User: The target is a cupin type-2 domain-containing protein from Chloroflexota.

Target sequence: MKKLKATIHKFSGHWPLKLRWENQRSRDYHASHVSSVSETWLIGKPEGAENFAMRYYKVGEEGFSRKEQHPYDHGILILHGQGLVHLGDSDHPISQGDVVYIPADMEHQLINTSQEPLGFLCIIPARREKNGAVVWADENIVFD

Starting minibinder sequence: NKKEIRRRIRRILIRLIRALTKLMSSDDPEVRRAAARLFRIAAKALREINALDEKDDGNIIAV

Advisor: All structures and binding changes here come from a model's predictions, not from measurements.

User: Judge the binder variant with Asp57→Leu and Ile60→Leu: does predicted binding drop?

Advisor: No, it holds steady. In the binder's loop, position 57 trades a hydrogen bond to target Ser32 for contact with Ala31. Leu60 keeps target Arg66 but leaves Phe64 and Ser65. The starting design remains the reference.

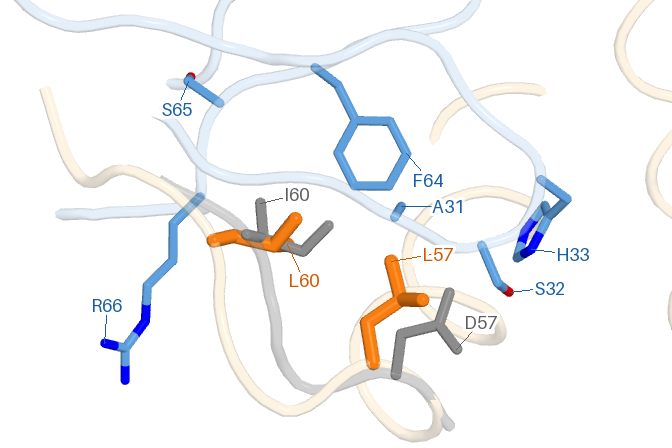
Asp57→Leu and Ile60→Leu near target Ala31, Ser32 and Arg66, with old side chains gray, new ones orange and target residues blue. Here and below, any dashes link polar atoms that lie close in one sampled model; only those that persist from model to model count as bonds in the text.

User: Is Phe39→Tyr with Ile61→Glu likely to gain or lose affinity?

Advisor: Likely to lose it. Tyr39, on helix 2, keeps the contacts with target Asp91, His92 and Pro93. Ile61 nestles against target Tyr29, Val37, Glu39 and Tyr57 and bonds to Arg66 backbone to backbone, whereas Glu61 only grazes Glu68. A charge may suit that largely hydrophobic site poorly, though this pair cannot separate the substitutions.

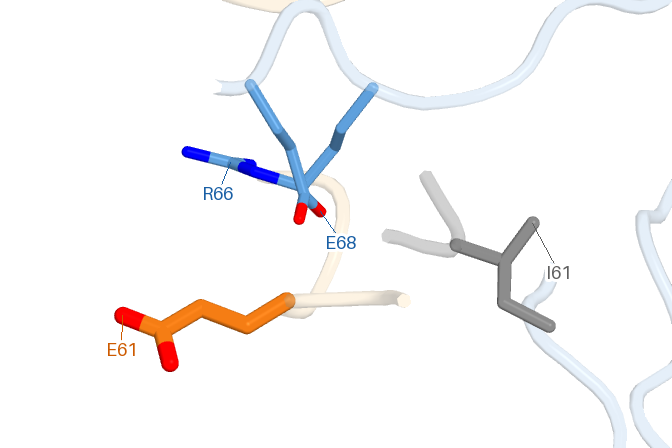
Ile61→Glu near target Arg66 and Glu68, with the old binder laid onto the new pose.

User: What do Ile14→Tyr and Ala43→Gln do to the modelled strength of the complex?

Advisor: They weaken it greatly, leaving no reliable placement for the binder. In the reference, Ile14 on helix 1 lies against target Glu62 and Thr113, and Ala43 on helix 2 against Asp91. Either larger side chain might crowd the interface.

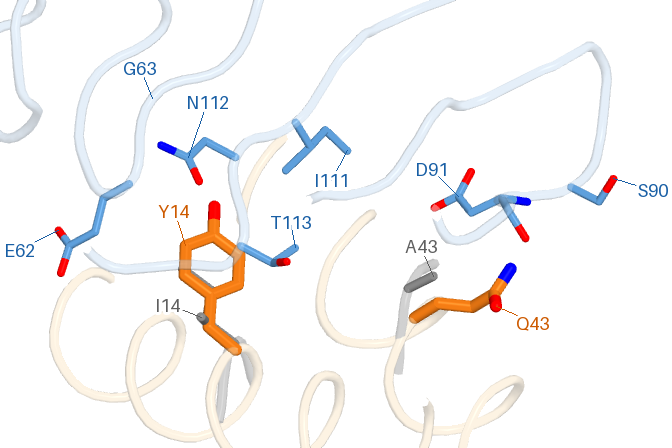
Ile14→Tyr and Ala43→Gln near target Glu62, Asp91 and Thr113.

User: Evaluate the effect of Asn50→Asp on affinity.

Advisor: Predicted affinity decreases. Asn50 on helix 2 rests on target Phe64, while Asp50 only skims Phe64 and Ile111. Binder Arg10 also loses its salt bridge to target Glu62. A negative charge is probably costly beside these nonpolar residues.

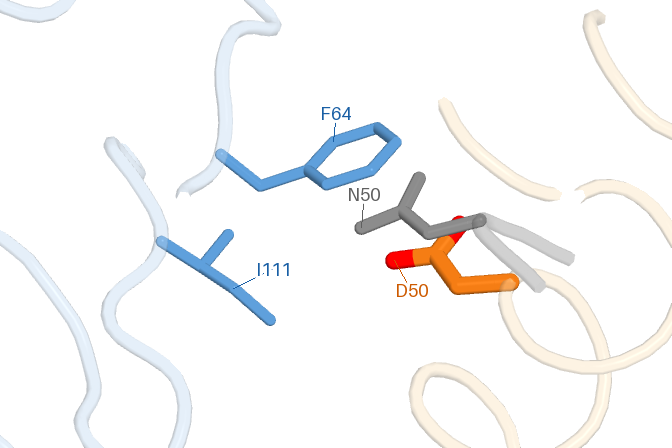
Asn50→Asp near target Phe64 and Ile111.

User: Judge Phe39→Tyr alone: does binding drop?

Advisor: No, it is predicted to hold. Either ring lies against target Asp91, His92 and Pro93, so the hydroxyl seems tolerated. That points to Ile61→Glu as the cause of the earlier pair's loss.

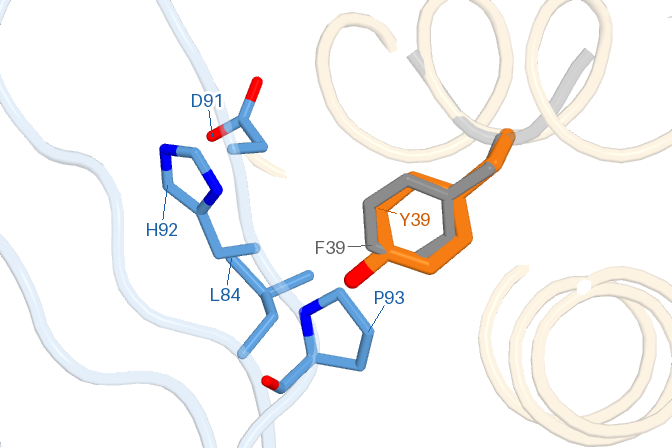
Phe39→Tyr near target Asp91, His92 and Pro93.

User: Assess whether Ala43→Glu with Ile60→Trp is likely to gain or lose affinity.

Advisor: Likely to lose a great deal, and the binding pose becomes uncertain. Glu43 would bring a negative charge beside target Asp91, and Trp60 a bulky ring where isoleucine meets Phe64, Ser65 and Arg66. Either could be responsible.

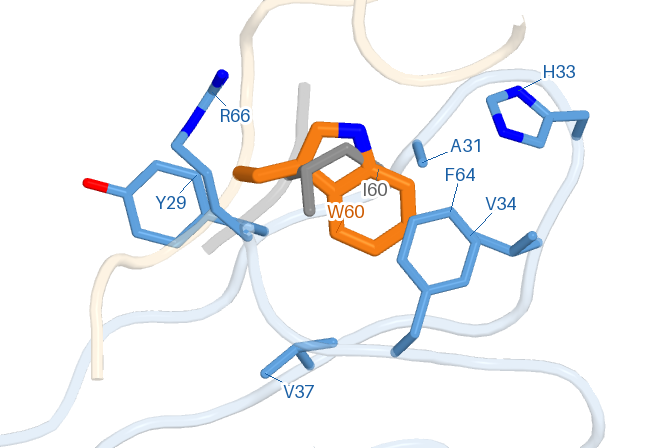
Ile60→Trp near target Tyr29, Phe64 and Arg66.

User: What does Ile60→Leu alone do to the strength of the complex?

Advisor: Nothing notable in the prediction. Leucine gives up target Ser65 but keeps Phe64 and Arg66, so a similarly sized aliphatic side chain appears sufficient.

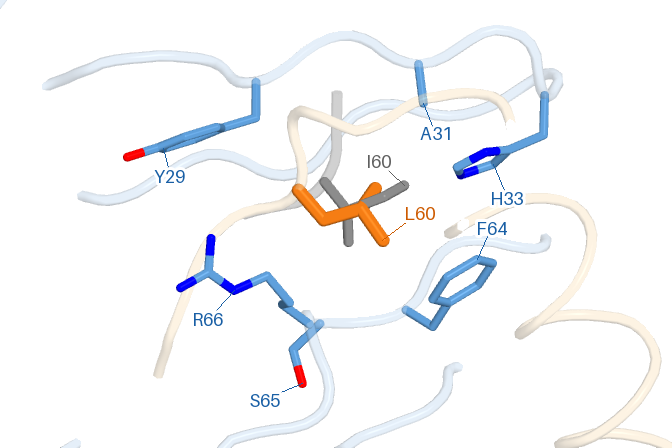
Ile60→Leu near target Phe64, Ser65 and Arg66.

User: Evaluate the effect of Arg7→Thr on affinity.

Advisor: No discernible effect is predicted. Arg7 on helix 1 only brushes target His33 and Glu62, and threonine still brushes Glu62, so there is probably little to lose.

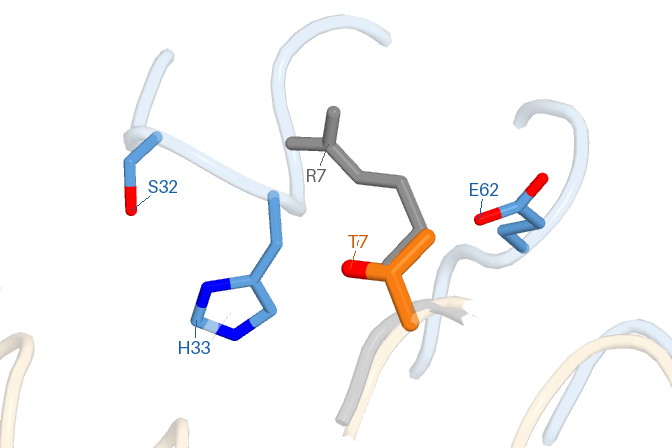
Arg7→Thr near target His33 and Glu62.

User: Judge Arg40→Gln with Gly58→Pro: does predicted binding drop?

Advisor: No, it climbs. Neither original residue has a lasting target contact. Gln40 on helix 2 now lies against target Asp91 and hydrogen-bonds to its backbone, while the backbone of Pro58 bonds to Arg66. Proline may also stiffen the loop, but the credit cannot be divided. This candidate becomes the reference.

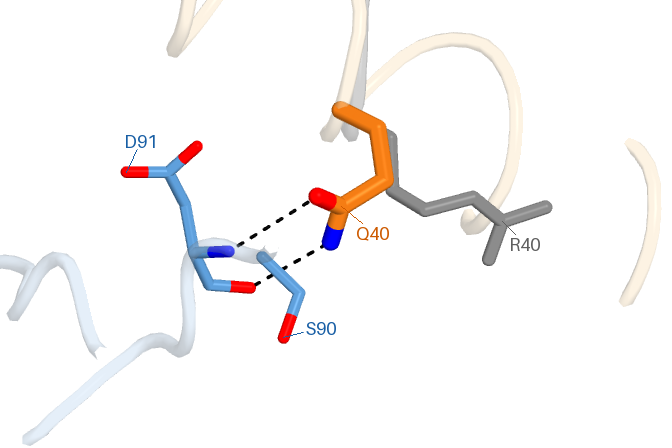
Arg40→Gln near target Ser90 and Asp91.

User: Is Ala19→Leu with Ile61→Val likely to gain or lose affinity?

Advisor: Likely neither. Position 19 on helix 1 makes no persistent contact either way. Val61 trades target Arg27 and Glu39 for Tyr57 and Ser65, but keeps Tyr29, Val37 and the backbone bond to Arg66, which may be what matters.

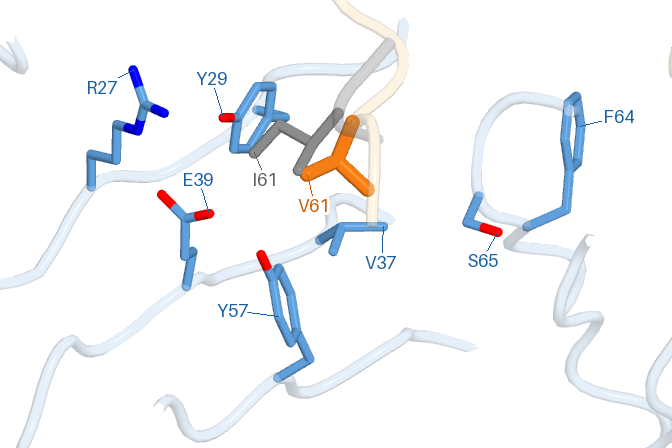
Ile61→Val near target Tyr29, Val37 and Tyr57.

User: What does Ile61→Leu do to the strength of the complex?

Advisor: Nothing notable is expected. Leucine loses target Glu39 but retains Arg27, Tyr29, Val37 and the Arg66 backbone bond. Hydrophobic character seems to count more than exact shape.

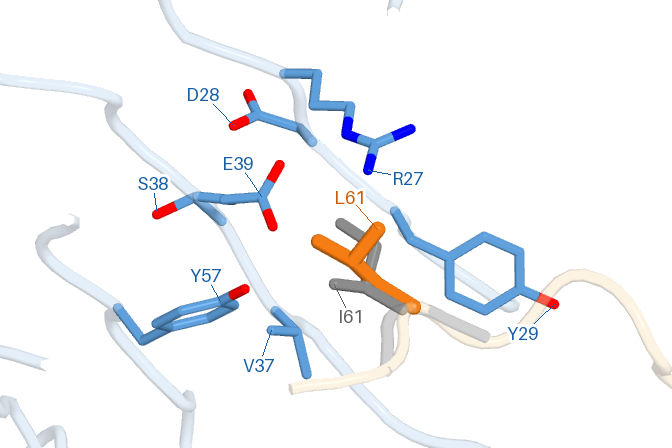
Ile61→Leu near target Arg27, Tyr29 and Val37.

User: Evaluate the effect of Arg47→Lys on affinity.

Advisor: Computed affinity decreases. On helix 2, lysine keeps the salt bridge to target Asp91 and hydrogen-bonds to His86, but loses Ile111. Charge alone seems insufficient, and arginine's longer, flat-ended side chain may cover this patch better.

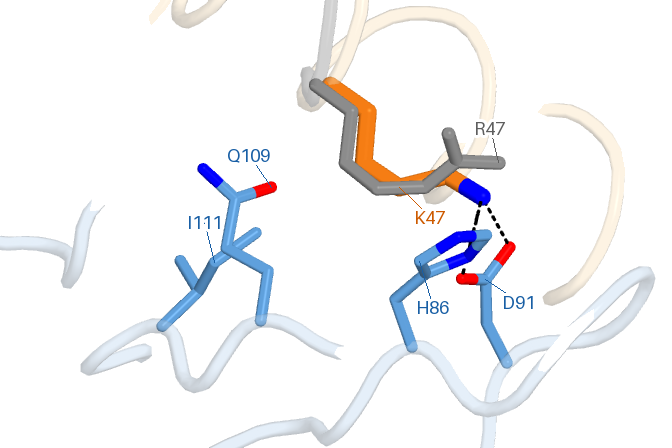
Arg47→Lys near target His86, Asp91 and Ile111.

User: Judge Ala62→Gly: does binding drop?

Advisor: No, it is predicted to climb. This loop position keeps its backbone hydrogen bond to target Tyr57 but loses Glu68, and binder Pro58 loses its bond to Arg66. The contacts do not explain the gain, though glycine might let the backbone settle with less strain. This candidate is the new reference.

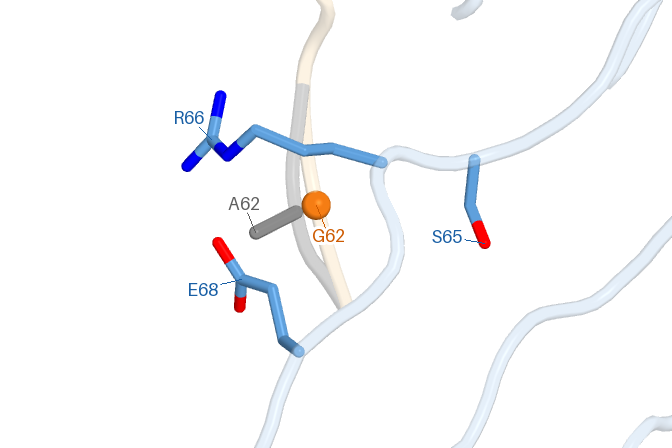
Ala62→Gly near target Ser65, Arg66 and Glu68.

User: Assess whether Lys3→Arg is likely to gain or lose affinity.

Advisor: Likely neither. Both long, positive side chains reach from helix 1 to target His33.

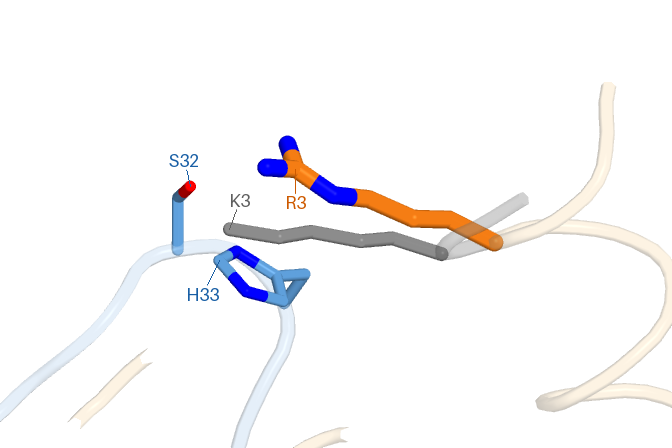
Lys3→Arg near target Ser32 and His33.

User: What do Lys22→Glu and Glu54→Ile do to the strength of the complex?

Advisor: Nothing notable, by prediction. Position 22 on helix 1 has no stable contact either way. Ile54 on helix 2 keeps target Phe64 but loses Arg66 and the hydrogen bonds to Gln109 and the Lys67 backbone. Those polar contacts may add little, since water competes for them.

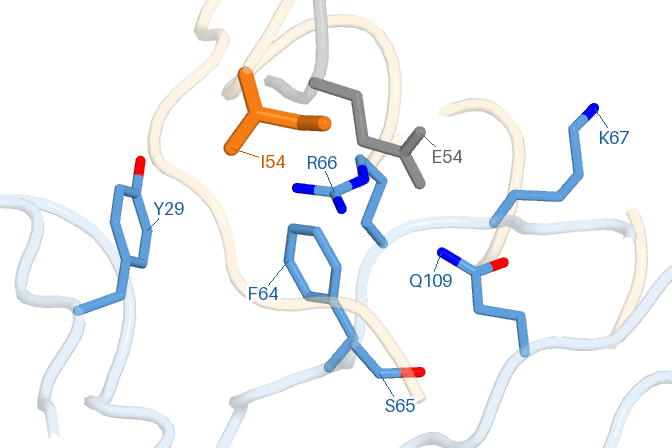
Glu54→Ile near target Phe64, Arg66, Lys67 and Gln109.

User: Evaluate the effect of Arg47→Tyr with Asn50→Met on affinity.

Advisor: Predicted affinity decreases sharply. Tyr47 hydrogen-bonds to target Lys67 and Glu107, but forfeits the Asp91 salt bridge and Ile111. Met50 keeps Phe64 and adds Gln109 and Ile111, while helix 1 loses contacts with target Glu62 and Leu84. The loss fits the lysine result at 47, but methionine may share the blame.

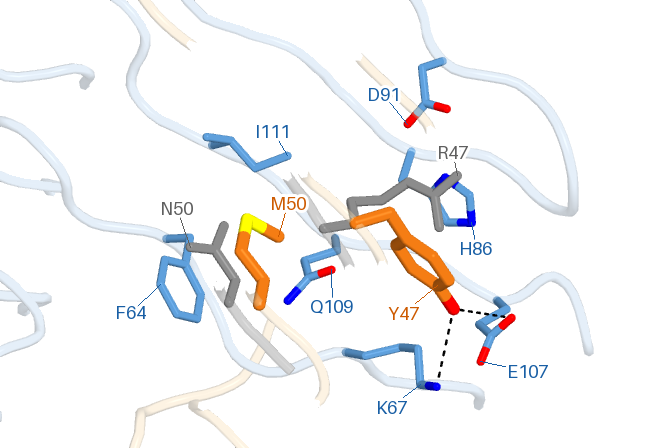
Arg47→Tyr and Asn50→Met near target Phe64, His86, Asp91 and Ile111.

User: Judge Ile61→Leu now that the reference has Gly62: does predicted binding drop?

Advisor: No, it holds steady. Leucine lets go of target Asp28 and Glu39 but again keeps Arg27, Tyr29, Val37 and the Arg66 backbone bond.

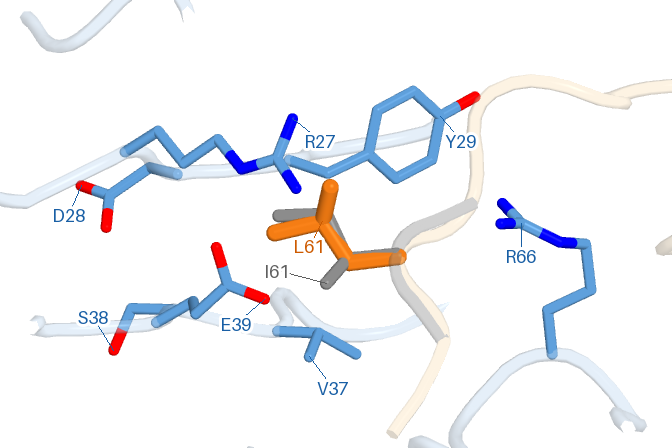
Ile61→Leu near target Arg27, Asp28, Tyr29 and Val37.

User: Is Asp28→Ser in the binder likely to gain or lose affinity?

Advisor: Likely neither. Neither residue at this loop position engages the target consistently.

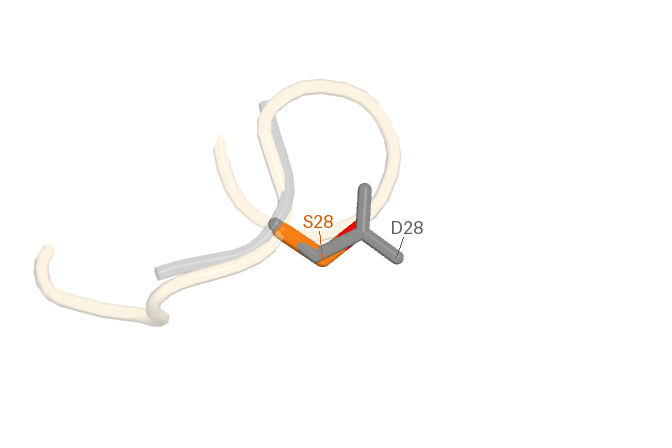
Asp28→Ser, with no target residue close enough to draw.

User: Which design comes out best overall?

Advisor: The reference carrying Arg40→Gln, Gly58→Pro and Ala62→Gly. It is predicted to bind far better than the starting design, with a confidently modelled interface.

Final sequence: NKKEIRRRIRRILIRLIRALTKLMSSDDPEVRRAAARLFQIAAKALREINALDEKDDPNIIGV

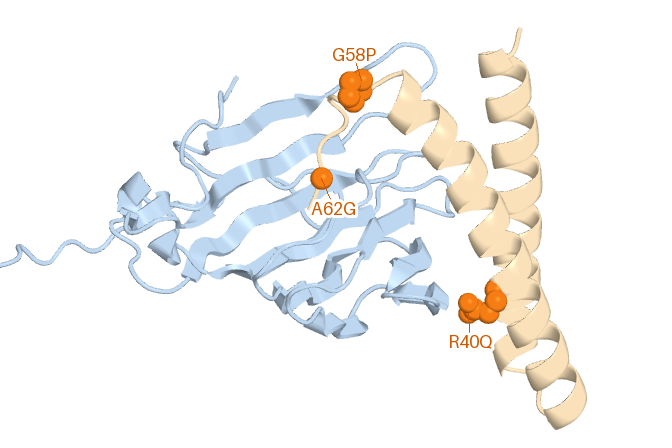
The final complex, with the target pale blue, the binder pale orange and side chains that differ from the start as orange spheres.

User: What does this target want from a binder?

Advisor: The predictions favor two helices against the target's strands, plus a tail anchored by backbone hydrogen bonds and hydrophobic side chains.

In the tail, position 61 suits isoleucine, leucine or valine against target Tyr29 and Val37, and 60 accepts isoleucine or leucine by Phe64 and Arg66. Glycine beats alanine at 62. Val63, never varied, touches target Tyr57 and Phe120 while its backbone bonds to His70 and His108.

On helix 2, the predictions favor Arg47 across target His86, Asp91 and Ile111, and neutral Asn50 by Phe64. Either phenylalanine or tyrosine serves at 39, and Gln40 helps at least when paired with Pro58. On helix 1, Arg10, Arg11 and Ile14 meet target Glu62, and Ile14 also touches Thr113.

They disfavor acidic residues at 50 and 61, and lysine at 47. Larger residues at 14, 43 and 60, and Tyr47 with Met50, also look risky, though those losses come only from paired substitutions.